# Shaping a minibinder for a Xanthomonas oryzae DUF4123 domain-containing protein

The target, possibly one domain of this protein: MRYYAVIDSAQRPHFHERLDRLGAAYCSLFDQQAEESLTEIAPLLVACDRADPTSRLALELERLGAAKPAVSYIGSALPMQDLACHFRAFHLVKVPAEQGERDMLLRWYDTRILPVWLQLLTAEQKAVFTAGIEQWHYFDRFGDVQPLPLPGPLAAGL

The starting 65-residue minibinder: MKQTLIFKMSNGNEVEITASIYDSSGKELSADEYKELIDDDDSDEDIDIEYETPDGKKRTLTLYR

Co-folded model of the target and the binder:
């Protein structure tokens, strides 16, 4: 089991600089995407150790999550790059327009949006979005940690 | 008035939603007003999509421009 945090750094711009100073392993979910140039506000996937809640990284994530609905925690067997590649498919959505398609941003990593987005999905769509994820918790708008309901093992109808 | 929206993800998956659509000021958009907003290249207007779960709860999803 590997442990990650997802950070909505648009709610705390430049948070990647803080991660750099901490020596944290992380990547941007906008890398190799149309939004690649938005480095200051890009959602971040951060490797973290949930077993040491007193590490400097753990304390910084807790402080941010308690103040803003911008932090969630993931348990997964997937390596960071595989999980990041998976997530990069979901933030840019296309809606029909008169002469083609319009790009819109789905900020699923905003923890006010995350649970709403998941509830909108069918069981099959949930299984796709949460594929390879075993645990997911998020800070709600009150700064409280909530479980994100995940499909059971049978919902992996990939 | 509820409308049908289709979101297409980068991996080709589609999500279809029947919902009420609002602009950022909270004004409910007619089908024609929504089309005009989406077709406007210069618009930076976000939209709120309000749908109702089977148990009668209303949920709102925001999409950003």
């Amino acid at each position: 089991m590997r442990y990650y945090a997802v950070i909505d750094s648009a709610q705390r711009p430049h948070f990647h600089e803080r991660l750099d100073r901490l020596g944290a392993a992380y990547c941007s979910l906008f890398d190799q995407q149309a939004e690649e140039s938005l480095t200051e506000i890009a959602p971040l996937l951060v490797a973290c150790d949930r077993a040491d809640p007193t590490s400097r990284l753990a304390l910084e994530l807790e402080r941010l999550g308690a103040a803003k609905p911008a932090v969630s925690y993931i348990g997964s067997a997937l390596p960071m790059q595989d999980l990041a590649c998976h997530f990069r498919a979901f933030h840019l959505v296309k809606v029909p327009a008169e002469q083609g398609e319009r790009d819109m941003l789905l900020r699923w990593y905003d923890t006010r949006i995350l649970p709403v987005w998941l509830q909108l999905l069918t069981a099959e769509q949930k299984a796709v979005f949460t594929a390879g994820i075993e645990q997911w918790h998020y800070f709600d708008r009150f700064g409280d940690v909530q479980p994100l309901p995940l499909p059971g093992p049978l919902a992996a109808g990939l | 008035m509820k409308q049908t929206l289709i979101f297409k993800m980068s991996n080709g998956n589609e999500v279809e939603i029947t919902a009420s659509i609002y602009d950022s000021s909270g004004k409910e958009l007619s089908a024609d007003e929504y089309k005009e907003l989406i077709d406007d290249d210069d618009s930076d207007e976000d939209i709120d999509i309000e749908y109702e779960t089977p148990d009668g709860k209303k949920r709102t999803l925001t999409l950003y421009r």

The target's site combines strands bearing Val93, Val95 and Met104, a charged stretch from Glu98 to Arg102, and a helical surface around Trp117 and Leu120. Residues numbered 89 and above are the target's; the others named here are the binder's.

All structures and binding outcomes here are computed predictions, not measurements. Each design is made from, and compared with, the best so far, called the incumbent.

## The charged rim and the binder's fourth strand

What does Asp41Gln do in a binder loop? Predicted binding is about the same, and the starting design stays. Aspartate forms a salt bridge with the target's Arg102, which glutamine only grazes, so that bridge appears dispensable.

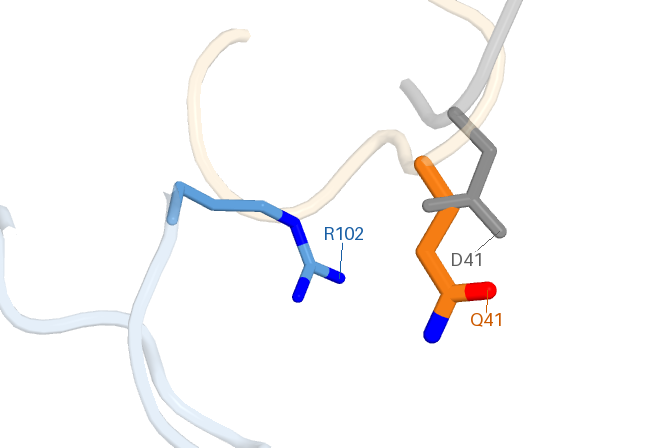
Asp41Gln beside target Arg102, with the old side chain gray, the new one orange and the target blue. Throughout, dashed lines are the polar contacts of just the one model drawn; the discussion ignores those that don't recur across predictions.

Does moving a side-chain branch matter, as in Leu63Ile on the fourth strand? The replacement is predicted to weaken binding and is dropped. Both isomers touch the target's Met104 and Leu106, but isoleucine, which branches nearer the backbone, misses Val93. Shape seems to count here.

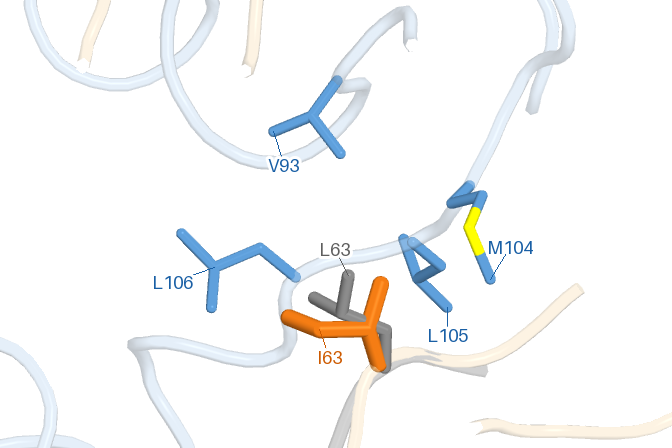
Leu63Ile with target Val93, Met104, Leu105 and Leu106.

How does Lys35His fare in the binder's helix? Expected affinity is essentially unchanged, so lysine stays. A glancing contact with the target's Glu98 gives way to packing against Ala97, apparently an even trade.

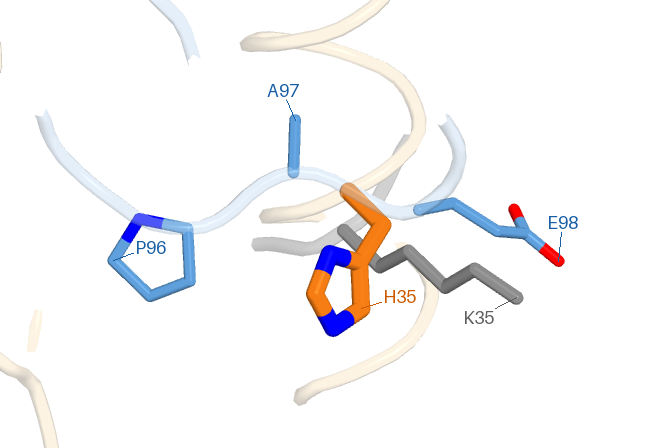
Lys35His with target Pro96, Ala97 and Glu98.

What about Arg65Tyr at the binder's C-terminus? It underperforms in silico and is set aside. Tyrosine removes a positive charge near the target's Arg102 and still rests against that residue, but loses Met104, while the binder's Asp41 loses its salt bridge. The missing packing may outweigh any relief from repulsion.

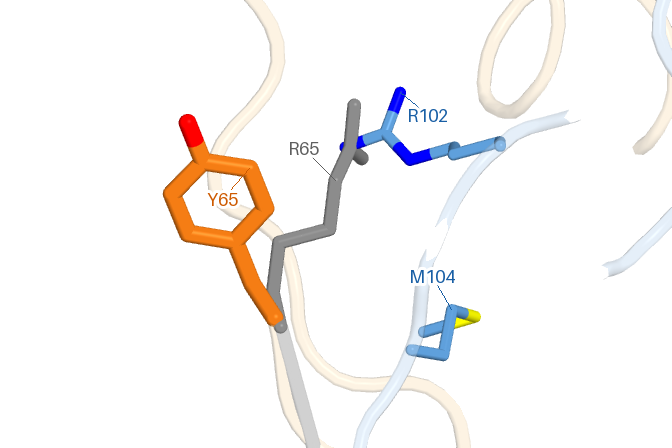
Arg65Tyr with target Arg102 and Met104.

## The paired strands and their flanks

What follows from Lys8Leu on the first strand? It is predicted to impair binding severely and is rejected. Lysine pairs its backbone with the target's Lys94 and forms a salt bridge with Glu101. Leucine cannot supply that charge, a plausible cause, though the new complex is too uncertain to inspect.

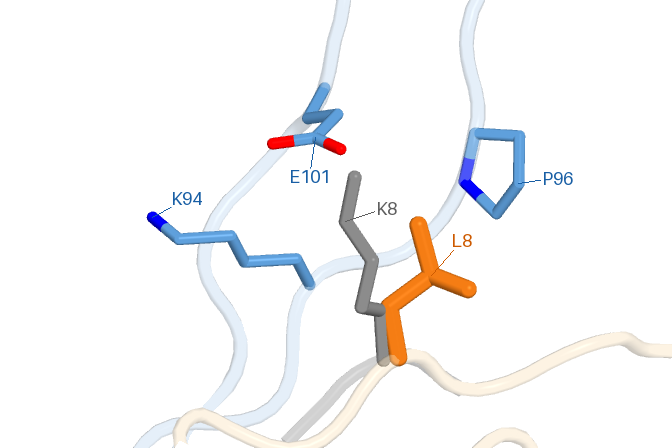
Lys8Leu with target Lys94, Pro96 and Glu101.

How does the second strand take Ile17Asp? The design is predicted to bind more weakly, so isoleucine remains. Either residue contacts the target's Leu120, but a carboxylate is probably a poor partner for that hydrocarbon. Nearby contacts also shift, with the binder's Val15 leaving Leu121.

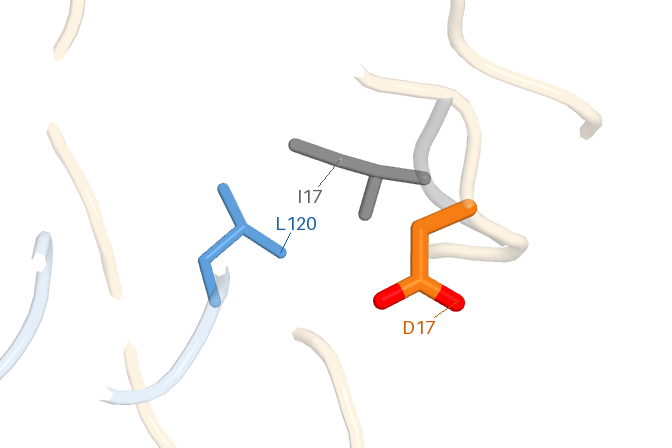
Ile17Asp with target Leu120.

What happens with Asp39Tyr/Thr60Leu, in the helix and fourth strand? The pair is expected to reduce affinity sharply and is discarded. Asp39 hydrogen-bonds to the backbone of the target's Glu98 and, through its own backbone, to Arg102; Thr60 only brushes Val116. No reliable arrangement emerges for the new complex, and neither replacement can be blamed alone.

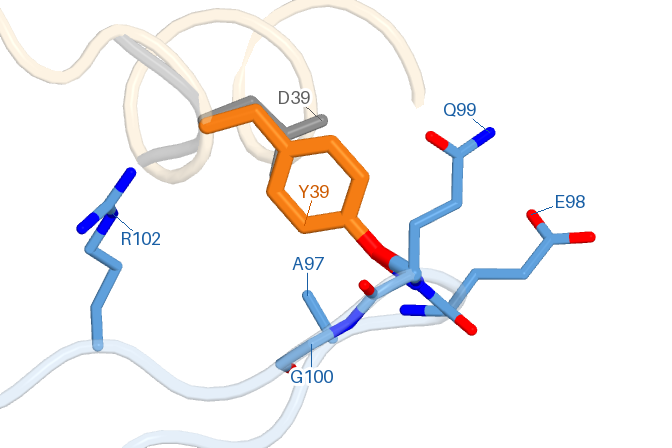
Asp39Tyr with target Ala97, Glu98 and Arg102.

Back at the C-terminus, what does Arg65Gln do? It is predicted to weaken binding, and arginine stays. Glutamine merely skims the target's Arg102, Asp103 and Met104. Like tyrosine, it gives up packing against Met104, suggesting that arginine's long, flexible chain is useful despite the neighboring positive charge.

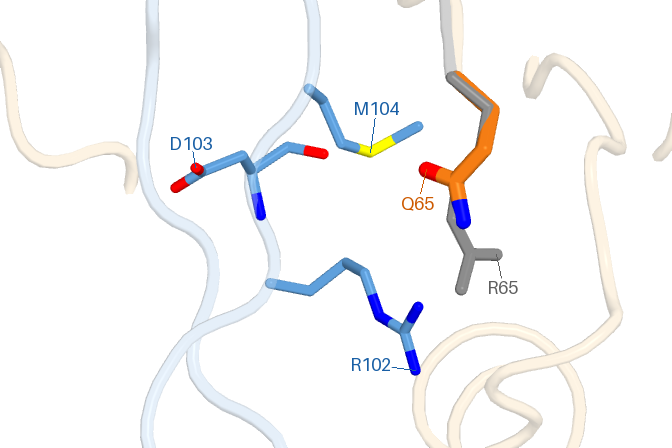
Arg65Gln with target Arg102, Asp103 and Met104.

## The binder's sheet and adjoining loops

What comes of Phe7Ile on the first strand? It is predicted to strengthen binding and becomes the incumbent. Phenylalanine lies against the target's Val95, whereas isoleucine meets Val93 and Trp117. The binder's Leu5 takes over Val95 and Ile6 reaches Pro96, although some contacts with Ala89 go. A compact aliphatic group may seat the strand better.

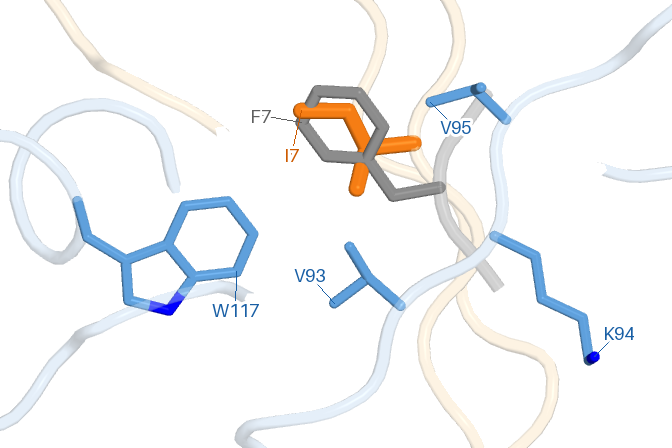
Phe7Ile with target Val93, Lys94, Val95 and Trp117.

How about Ile7Trp/Ser10Trp, in that strand and the following loop? This design underperforms badly in silico and is dropped. Trp7 adds the target's Val95, and Trp10 exchanges a hydrogen bond to Ala89's backbone for Phe90, Gln125 and Val128. Meanwhile the binder's Leu5, Ile6 and Met9 lose contacts. The large rings may displace their neighbors, but their effects cannot be separated.

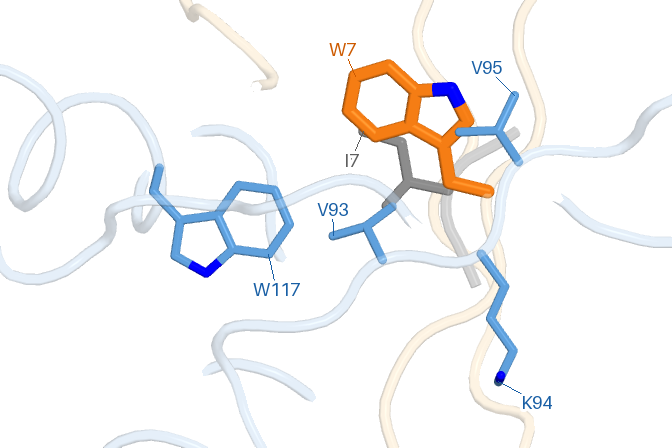
Ile7Trp with target Val93, Lys94, Val95 and Trp117.

Does Ile6Phe, also on the first strand, make a difference? Predicted binding holds level, and the incumbent stands. Both side chains lean on the target's Pro96, so the ring finds no new partner, and the binder's Leu5 slips off Val95.

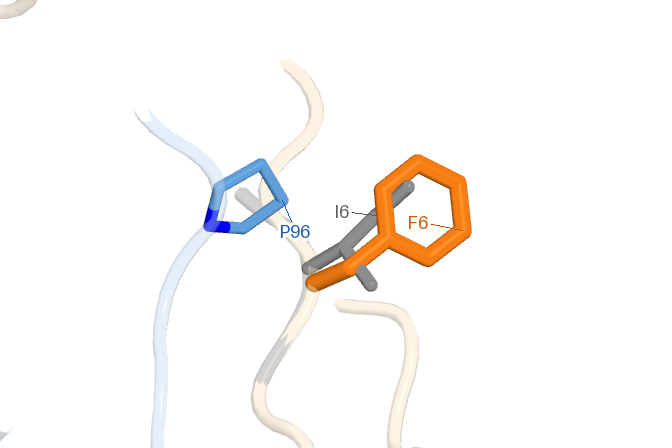
Ile6Phe with target Pro96.

What does Asn13Met do on the second strand? It is expected to enhance affinity and is carried forward. Asparagine scarcely reaches the target's Gln125 and Val128, while methionine settles against both and Phe90. Its longer nonpolar chain probably covers an underused patch. The binder's Ser10 and Asn11 also recover contacts with Ala89.

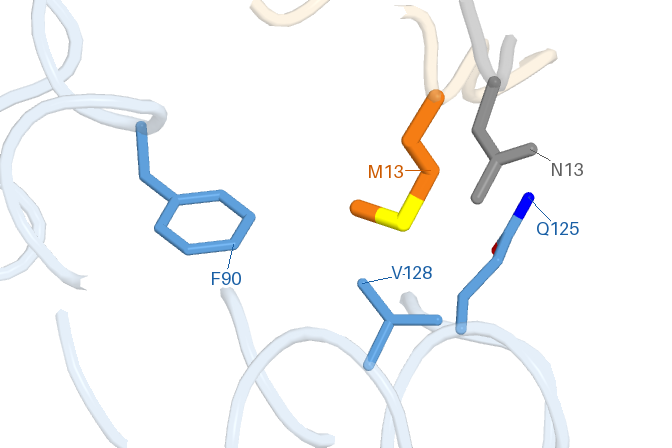
Asn13Met with target Phe90, Gln125 and Val128.

And Glu45His, in the loop before the third strand? It performs about equally in silico and is not kept. Neither residue has more than marginal contact with the target's Met104, which may explain the indifference.

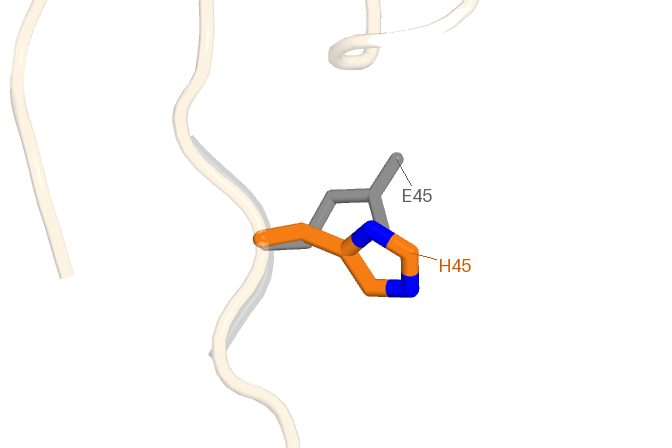
Glu45His, with no target residue near enough to draw.

How does the first strand respond to Ile7His? The design is predicted to bind far more weakly, so isoleucine stays. Histidine keeps the target's Val93 and adds Val95, but the binder's Leu61 loses Trp117. A polar ring probably suits these valines poorly, and every design with a ring here trails its isoleucine counterpart.

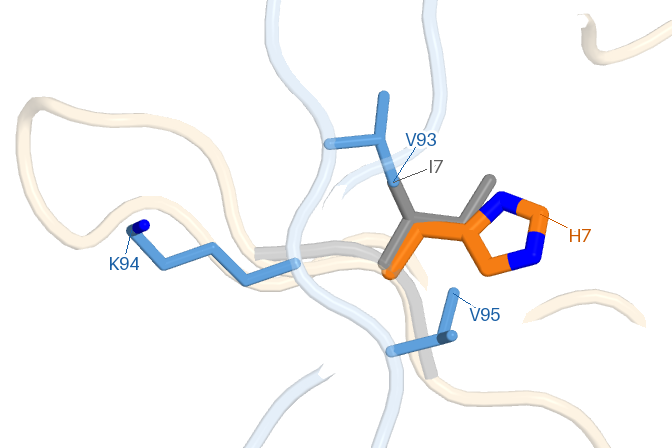
Ile7His with target Val93, Lys94 and Val95.

## The target's helical face and the Glu98 loop

What is the effect of Tyr51Phe on the third strand? It is predicted to improve binding and joins the incumbent. The ring still lies against the target's Val116 and Leu120, but the hydrogen bond to Val116's backbone is gone. That bond may not have repaid the cost of taking a hydroxyl out of water.

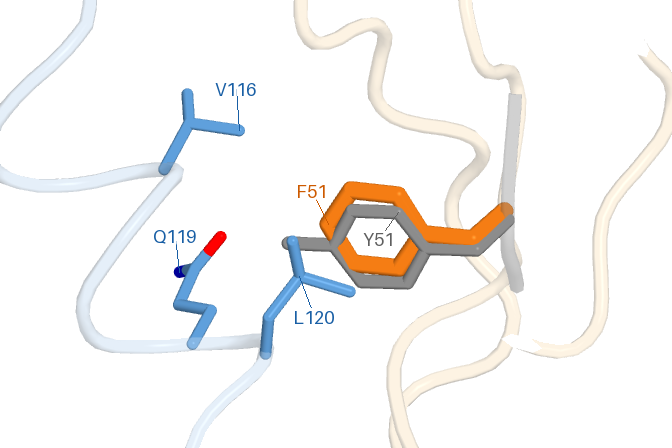
Tyr51Phe with target Val116, Gln119 and Leu120.

Where does Ile17Val/Asp39Ser, in the second strand and helix, lead? It outperforms the incumbent in silico, and both replacements are kept. Valine preserves nonpolar contact with the target's Leu120. Serine retains the packing against Glu98 and the hydrogen bond to its backbone, without aspartate's like charge. Reduced repulsion is plausible, but neither replacement is tested alone.

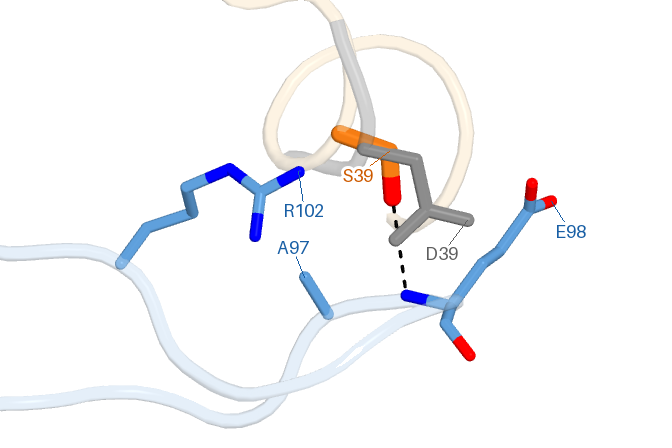
Asp39Ser with target Ala97, Glu98 and Arg102.

What if the third strand carries Phe51Leu? This is expected to reduce affinity, so phenylalanine remains. Leucine touches the target's Val116 and Leu120 but loses Gln119, and the binder's Arg59 loses its hydrogen bond to that glutamine. The broader ring seems to span this surface better.

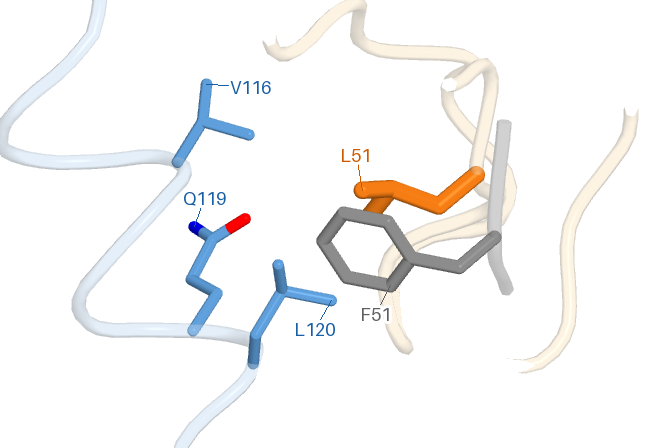
Phe51Leu with target Val116, Gln119 and Leu120.

How does Leu61Phe fare on the fourth strand? Computed binding is much the same, and leucine stays. Phenylalanine keeps the target's Leu106, Val116 and Trp117 and adds Ile113 and Leu120. However, the binder's Phe51 loses Gln119 and Tyr64 loses Ile113, perhaps canceling the gain.

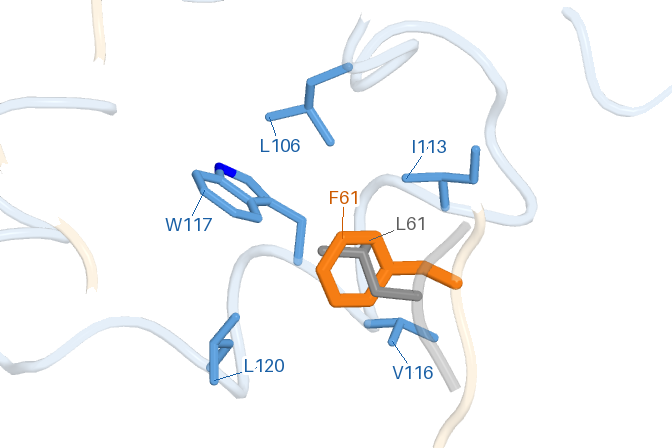
Leu61Phe with target Leu106, Ile113, Val116, Trp117 and Leu120.

## The whole interface

The best design carries Phe7Ile/Asn13Met/Ile17Val/Asp39Ser/Tyr51Phe. It is predicted to bind far more tightly than the start, with a confidently modeled interface.

Its sequence: MKQTLIIKMSNGMEVEVTASIYDSSGKELSADEYKELISDDDSDEDIDIEFETPDGKKRTLTLYR

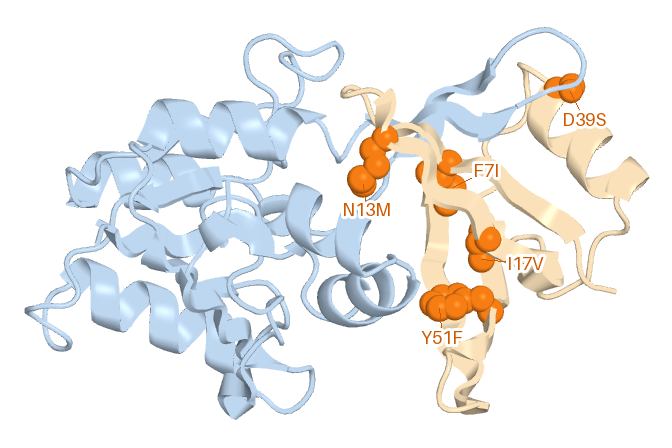
The final complex, with the target pale blue, the binder pale orange and side chains changed from the start as orange spheres.

The predictions favor a binder that pairs its backbone with the target's strands, through Lys8 and Tyr64, and covers the adjoining surface with well-fitted nonpolar groups. On the binder, that means compact isoleucine at 7, methionine at 13 alongside Met9, a small aliphatic residue at 17, phenylalanine at 51, and leucine at 63, with either leucine or phenylalanine at 61. Along the charged rim, they favor lysine at 8 facing the target's Glu101, arginine at 65 against Met104 and, less certainly, a small neutral hydrogen-bonding residue at 39 beside Glu98.

They argue against rings at 7, aspartate at 17, and replacements that surrender the salt bridge at 8 or the packing at 51, 63 or 65. Extra contacts from a bulkier side chain do not ensure better predicted binding, especially when neighboring residues lose theirs.